# Side-chain swaps in a minibinder against PqqD

The site on the bacterial pyrroloquinoline quinone biosynthesis peptide chaperone PqqD poses a problem of mixed chemistry. A cluster of arginines lies beside a largely nonpolar strand and loop, which carry a glutamate of their own. A binder has to cover this surface while compensating for the water it strips from charged side chains and exposed backbone.

Target sequence: MTPRLRRGVRLTYDRTRQTHVLLFPEGVLVPNATAAAVLELCDGERTVPDIAAALGERYAGVREGDVGDVLARLVDRQVVEWA

Starting design, a helical minibinder of 94 residues: GLSEEDYLELFKERLKLSGADSAIVFILVKMVRNENKEEEIARLVVEYALERGGEIDPEEVEELMQSYVERKPENKEKAKRLIEIFKKVFGELA

Folding the sequences together gives this model.
């Protein structure tokens, strides 16, 4: 299973806020750093193991279970869907 | 409520973050809450985007409005009316 951003949700860099933001039709939401890192890899082609491996290149101690927990919360918040 | 100038400024700011389709939807959604100049405001932002060479895909605008309705189903009927206003305006200007 591969996660992707739901239709109408985009992750983009906001130069005014100097951080990544989630764009919704109705507004803007600033994700925390962990969520942003996971979201950048949600392309509908990477699996959870692929995402964990990619994050492990930058961060120590990345576990698939932790990535899965972040993704589950993002799905609950209607930011991400399983492809 | 917001003036036409206010809506145009909001549209310009949103264009810094997104393409014209998403920015148009942002303005339409702002009008869900009891705006009485919807057609005039829709025309203003669509004209602005087209004058600057912006690409507008009406199917994408409609799909983005539907994603909003999925999160806010209580606004479904107003969103439908705003989609119809957008389609009318786009058809006249494009």
């Amino acid at each position: 299973m591969t996660p992707r951003l739901r239709r109408g949700v985009r992750l983009t860099y906001d130069r005014t806020r100097q951080t990544h933001v989630l764009l919704f039709p109705e507004g803007v939401l600033v994700p925390n750093a962990t969520a942003a890192a996971v979201l950048e890899l949600c392309d509908g082609e990477r699996t959870v193991p692929d995402i964990a491996a990619a994050l492990g290149e930058r961060y120590a101690g990345v576990r698939e279970g932790d990535v899965g927990d972040v993704l589950a919360r993002l799905v609950d918040r209607q930011v991400v869907e399983w492809a | 409520g917001l003036s036409e100038e206010d809506y145009l400024e909001l549209f310009k700011e949103r264009l810094k973050l997104s393409g014209a389709d998403s920015a148009i939807v942002f303005i339409l959604v702002k009008m869900v809450r009891n705006e009485n100049k919807e057609e005039e405001i829709a025309r203003l932002v669509v004209e602005y985007a087209l004058e600057r060479g912006g690409e507008i895909d009406p199917e994408e605008v409609e799909e983005l409005m539907q994603s909003y309705v999925e999160r806010k189903p209580e606004n479904k009927e107003k969103a439908k009316r705003l989609i119809e206003i957008f389609k009318k305006v786009f058809g006249e200007l494009a």

All structures and outcomes described here are computed predictions, and none has been measured. Each mutant is built on the running best and compared with it, and every swap is in the binder.

## Mutant 1: R71->F

Status of R71->F: predicted affinity is diminished versus the running best. In the starting design, R71 on helix 4 lies against target P25 and forms a salt bridge with target E26. The phenyl ring contacts target E26 and Q78 but cannot pair with a charge, and the binder shifts position. The new packing probably does not repay the lost salt bridge.

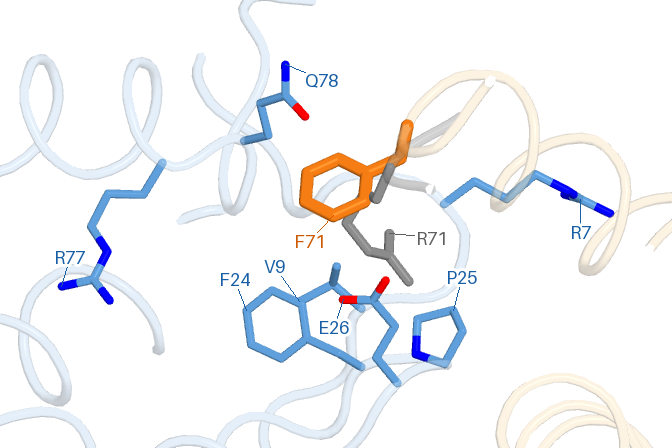
R71->F near target P25, E26 and Q78, with the old side chain in gray, the new one in orange and target residues in blue. Dashes in these pictures mark polar contacts in a single prediction; a bond that most other predictions lack is treated as absent in the text.

## Mutant 2: S22->N, F26->N and L64->D

The variant with S22->N, F26->N and L64->D, modelled in complex with the target, is seemingly a far weaker binder. On helix 2, S22 originally grazes target R10 and F26 rests against target E26, while L64 on helix 4 brushes target G8 and P25. The mutant cannot be placed reliably on the target. Two hydrophobic side chains turn polar at once, and this comparison cannot apportion the loss.

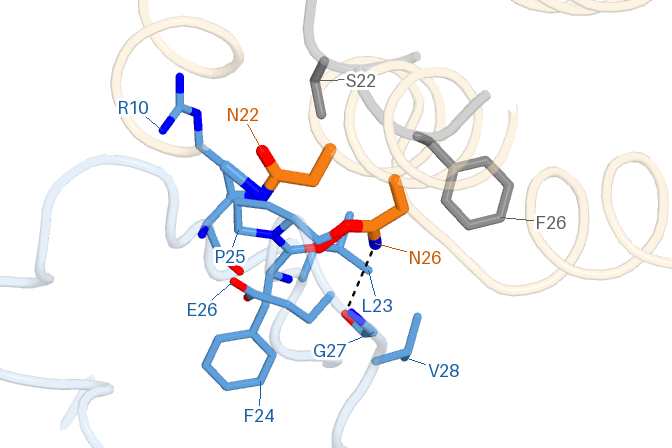
F26->N and S22->N, with target R10 and the stretch from L23 to V28.

## Mutant 3: F26->N

With F26->N introduced alone, the predicted affinity of the binder for the target falls sharply. The ring that lies against target E26 gives way to a small amide, and no dependable binding mode remains. This helix 2 position appears to need a broad nonpolar surface, and the swap would suffice to explain the previous result.

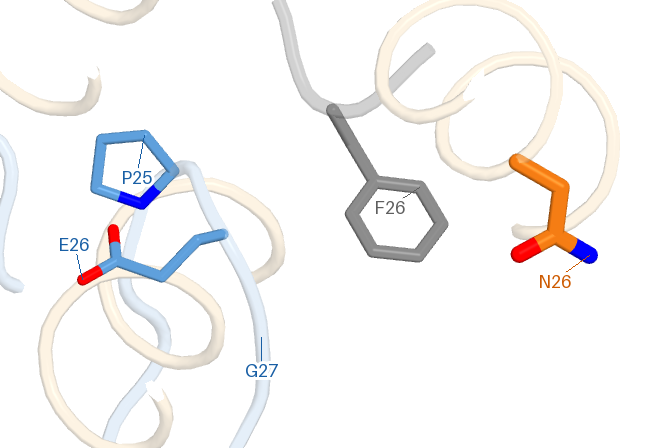
F26->N laid onto the earlier design's pose, beside target P25, E26 and G27.

## Mutant 4: G19->Q and V25->M

Status of G19->Q with V25->M: predicted affinity is greatly diminished. Binder G19, in the loop before helix 2, has no lasting target contact, whereas V25 within that helix sits against target P25. The mutant's placement is uncertain. Methionine may be too long for the space beside the proline, although the loop swap could equally be responsible.

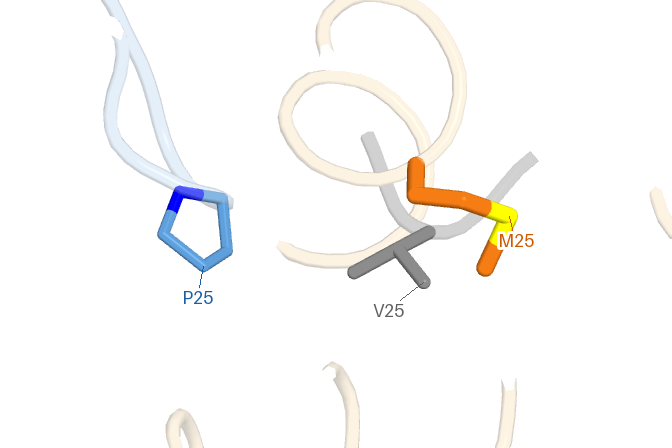
V25->M superimposed on the earlier design's pose, next to target P25.

## Mutant 5: G19->W and F26->K

The modelled variant with G19->W and F26->K appears to be a much weaker binder. It puts a bulky ring in the loop and removes the one that meets target E26, leaving no trustworthy arrangement of the complex. Lysine could in principle pair with that glutamate, but no such benefit is evident in this combination.

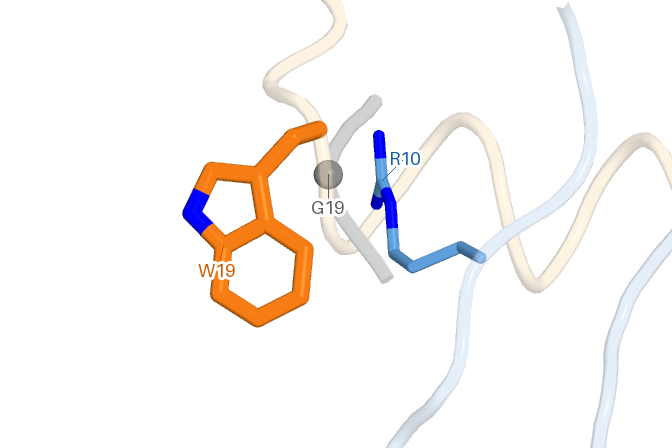
G19->W, shown with target R10.

## Mutant 6: G19->E

With G19->E introduced, computed affinity falls steeply. The glycine has no steady partner on the target and the mutant has no well-defined placement, so contacts do not explain the loss. The loop may accommodate this long, charged side chain poorly, despite the target arginines nearby.

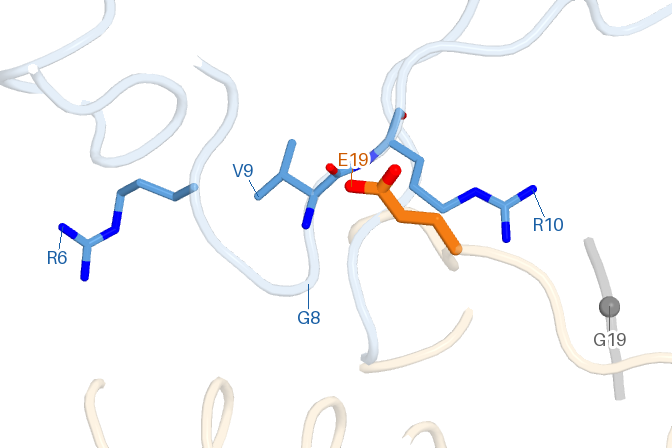
G19->E laid onto the earlier design's pose, with target R6, G8, V9 and R10.

## Mutant 7: E63->D and E70->R

Status of E63->D with E70->R: expected affinity is far below that of the running best. On helix 4, E63 lies along target R7 and pairs with its charge, while E70 pairs with target R6. After the swaps, the binder has no reliable position. A shorter acid may fail to reach its partner and an added arginine may be repelled by the cluster, but the effects are not separated.

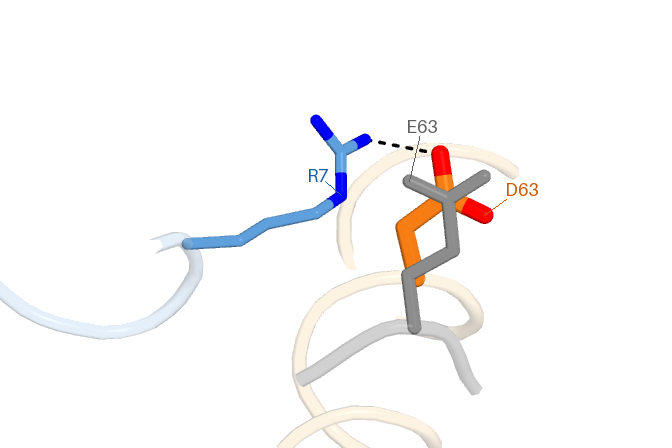
E63->D, shown with target R7.

## Mutant 8: S22->N, L64->D and Q66->E

The modelled variant with S22->N, L64->D and Q66->E is seemingly no different as a binder. N22 sits more fully against target R10 than serine does. D64 replaces leucine's glancing contacts with a salt bridge to target R10 and lies against target G8, hydrogen bonding to its backbone. Position 66 on helix 4 stays unengaged.

Elsewhere, binder S67 gains a hydrogen bond to the backbone of target R7, and target P25 gains contact with binder V29 while losing binder R71. The cost of dehydrating polar groups may cancel the new bonds. The starting design remains the running best.

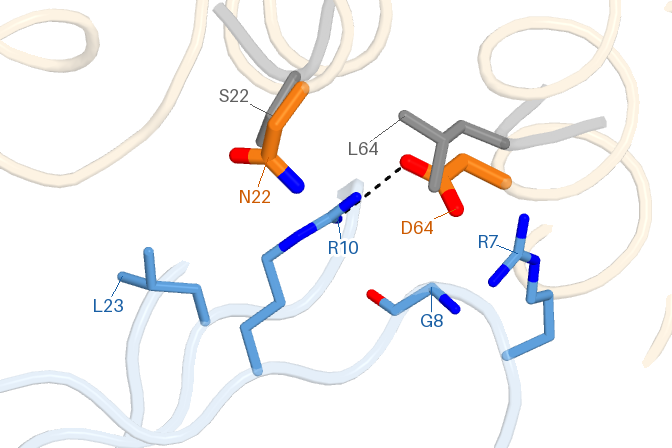
L64->D and S22->N, with target R7, G8, R10 and L23.

## Mutant 9: S22->N, S67->A and E74->K

With S22->N, S67->A and E74->K introduced, predicted affinity rises. On helix 4, S67 only skims target R7, G8 and P25, whereas A67 settles against R7. Binder N22 lightly touches target R10 and L23, and loop position 74 has no steady contact before or after. Binder R14 gains a hydrogen bond to the backbone of target G27, and binder V29 meets target P25.

A methyl group may suit the aliphatic part of arginine better than a hydroxyl does, though no swap is isolated. All three are carried forward in the new running best.

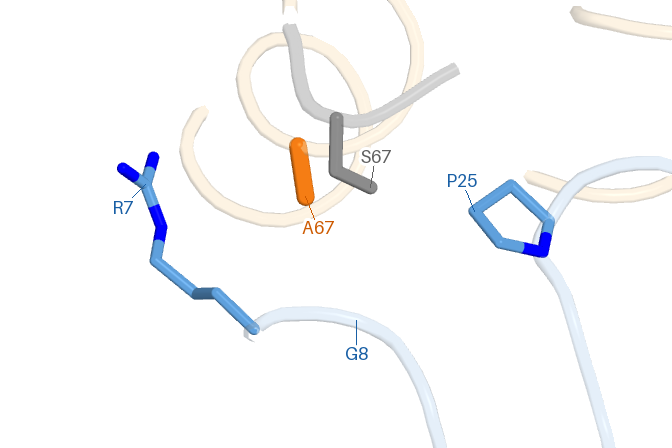
S67->A, with target R7, G8 and P25.

## Mutant 10: G19->N, R33->E and L64->D

Status of G19->N, R33->E and L64->D: predicted affinity is greatly diminished versus the new running best. N19 comes to graze target R10, and E33 on helix 2 grazes target E26. D64 exchanges light contact with target G8 and P25 for a salt bridge to target R7, while binder N22 closes on target R10. Repulsion between binder E33 and target E26 is a plausible but unproven cause.

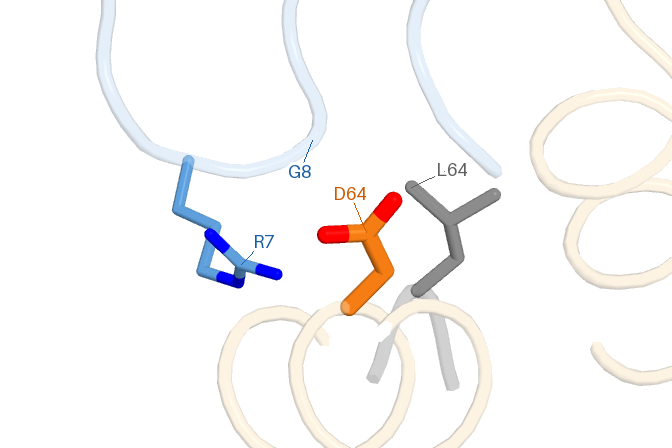
L64->D, with target R7 and G8.

## Mutant 11: F26->N and R33->E

The variant with F26->N and R33->E, modelled with the target, is seemingly a far weaker binder. It loses the ring against target E26 and reverses a helix 2 charge that has no steady target partner. No credible docking emerges. Since F26->N alone does the same to the starting design, little can be learned about R33->E.

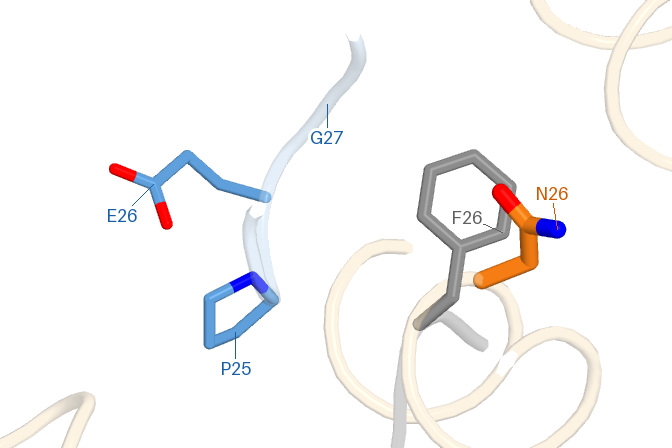
F26->N overlaid on the earlier design's pose, with target P25, E26 and G27.

## Mutant 12: F26->N and K37->P

With F26->N and K37->P introduced, computed affinity drops sharply. The aromatic contact with target E26 is again removed, and the binding mode is unresolved. Binder K37 does not engage the target. A proline there could disturb helix 3, but the missing ring is probably explanation enough.

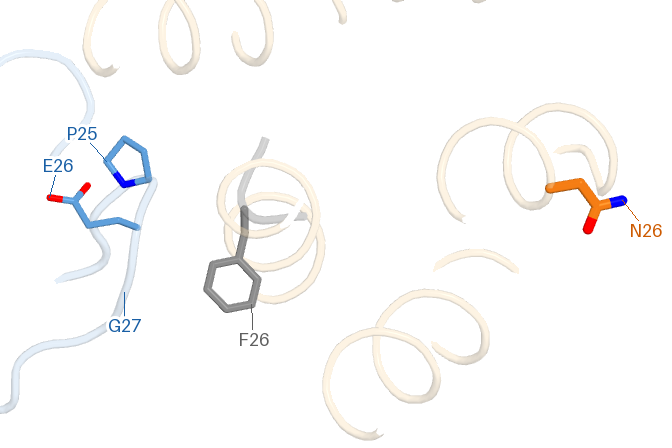
F26->N placed in the earlier design's pose, near target P25, E26 and G27.

## Mutant 13: F26->N, I27->V and F90->Y

Status of F26->N, I27->V and F90->Y: predicted affinity is much diminished. Neither I27 on helix 2 nor F90 on helix 5 has a lasting target contact, so these conservative swaps presumably act within the binder. They do not make up for removing the ring from target E26, and the complex stays ill defined.

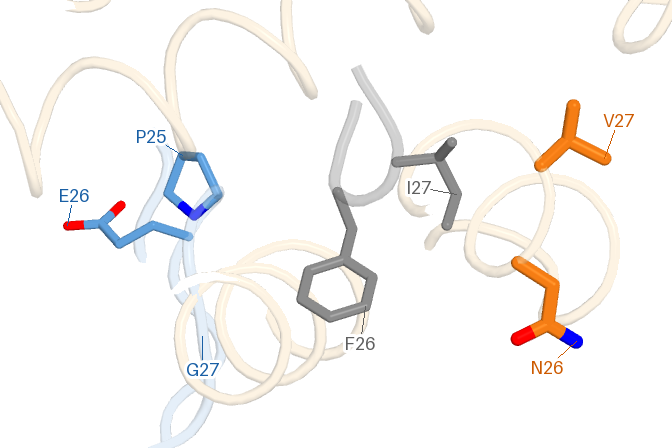
F26->N and I27->V laid onto the earlier design's pose, with target P25, E26 and G27.

## Mutant 14: D21->S

The D21->S variant, modelled in complex with the target, is seemingly a stronger binder. Neither side chain at this helix 2 position makes steady contact with the target, yet binder F26 gains contact with target G27, and binder R71 now lies against target E26. The benefit therefore looks indirect, perhaps arising from a small adjustment in how helix 2 sits. D21->S joins the running best.

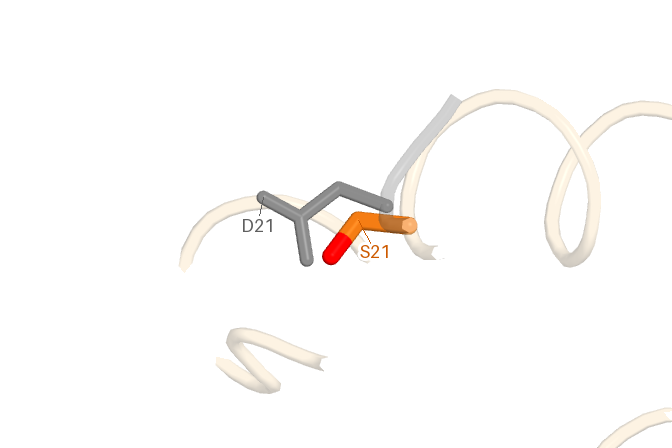
D21->S, with no target residue close enough to be drawn.

## Mutant 15: R14->I, N22->E and E70->Q

With R14->I, N22->E and E70->Q introduced, predicted affinity falls steeply. On helix 1, I14 keeps contact with target L23 but cannot make arginine's hydrogen bonds to the backbone of target F24 and G27. Q70 loses the salt bridge that E70 by now makes with target R7. E22 turns a faint contact with target R10 into a salt bridge.

Neighbouring contacts rearrange: binder L17 trades target L23 for T12, binder F26 trades target E26 for L23 and P25, and binder R71 leaves target F24. The new charge pair apparently cannot replace the lost polar anchors.

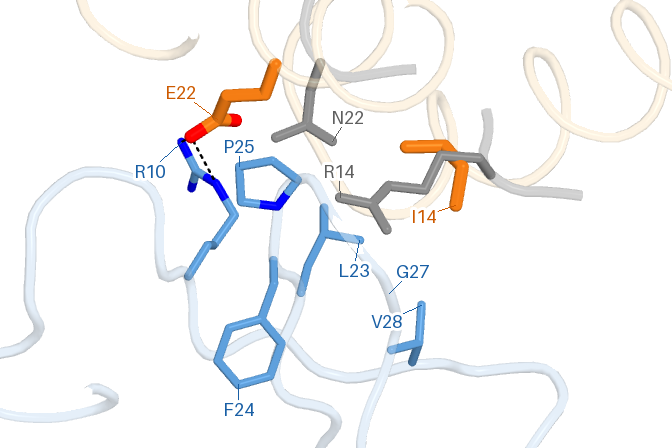
R14->I and N22->E, with target R10, L23, F24 and G27.

## Mutant 16: G19->N and E38->A

Status of G19->N with E38->A: predicted affinity is improved over the running best. N19 only brushes target R10, as the glycine does at this stage, but neighbouring binder S18 gains a hydrogen bond to that arginine. Position 38 on helix 3 remains unengaged.

Asparagine can adopt some backbone conformations typical of glycine and may help orient S18, although E38->A could also contribute. The result suggests that the loss in mutant 10 stems from its other swaps or its different background. Both swaps are carried forward.

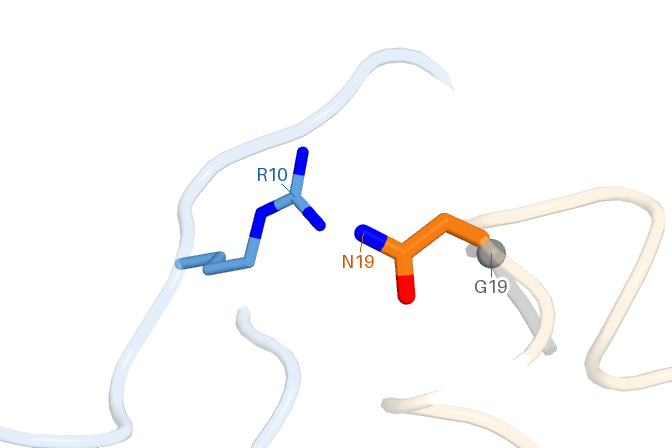
G19->N, shown with target R10.

## Mutant 17: F26->M and L64->I

The modelled variant with F26->M and L64->I appears to be a far weaker binder. Where F26 covers target E26 and G27, M26 merely grazes target P25. I64 keeps a faint contact with target P25 but not G8. The binder shifts, so its R14 loses the hydrogen bond to target G27, and its R71 loses both packing against target E26 and a hydrogen bond to the backbone of target Q78. Both swaps preserve hydrophobicity, which suggests that shape matters at one or both positions.

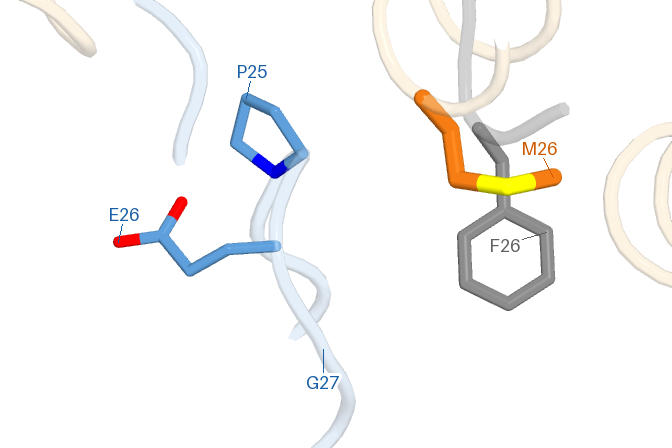
F26->M, with target P25, E26 and G27.

## Mutant 18: N22->S, Q66->E and K74->E

With N22->S, Q66->E and K74->E introduced, expected affinity falls. E66 turns a marginal contact with target R7 into a salt bridge, binder E70 gains one with target R6, and position 74 stays unengaged. However, target R10 loses both its light contact with binder position 22 and its hydrogen bond to binder S18. These losses may outweigh the added charge pairs. The running best is unchanged.

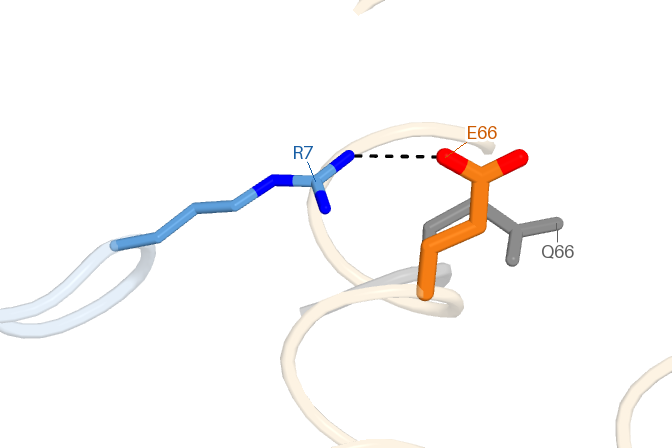
Q66->E, shown with target R7.

## The final design: G19->N, D21->S, S22->N, E38->A, S67->A and E74->K

The best design overall is mutant 16, which includes the swaps of mutants 9 and 14. It is predicted to bind far better than the starting design, and its interface is modelled with confidence.

Final sequence: GLSEEDYLELFKERLKLSNASNAIVFILVKMVRNENKAEEIARLVVEYALERGGEIDPEEVEELMQAYVERKPKNKEKAKRLIEIFKKVFGELA

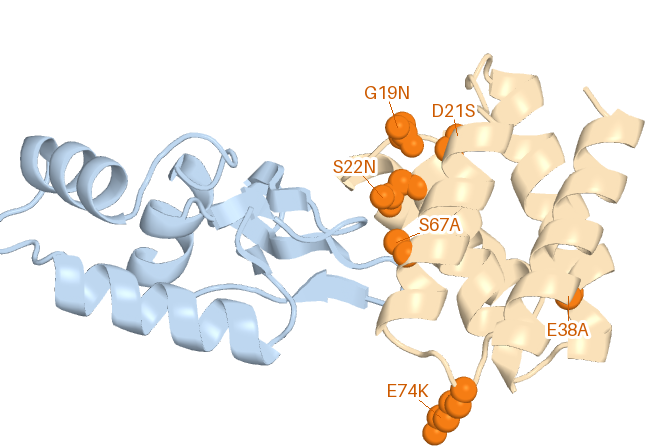
The whole final complex, with the target in pale blue, the binder in pale orange and the side chains that differ from the start as orange spheres.

## What this target wants from a binder

The predictions favor a binder that surrounds the target stretch from L23 to G27. An aromatic ring at binder position 26 covers target E26 and G27, supported by binder V29 and Y68, while binder L17 lies against target D14 and L23. Arginines supply both packing and polar bonds: binder R14 reaches the backbone of target F24 and G27, and binder R71 pairs with target E26 and bonds to the backbone of target Q78.

At the target's arginine cluster, the favored design offers an acid at position 70 and a small nonpolar residue at 67 to target R7, and the serine at 18 to target R10. Around that serine, the predictions favor compact, neutral polar residues at binder positions 19, 21 and 22.

They disfavor asparagine at binder position 26, phenylalanine at 71 and glutamate at 19. On the less direct evidence of combined swaps, they also disfavor other replacements of binder F26 and the loss of binder R14 or E70. Extra acids are no sure gain, since no mutant that gives a new acidic residue a salt bridge to target R7 or R10 improves predicted affinity.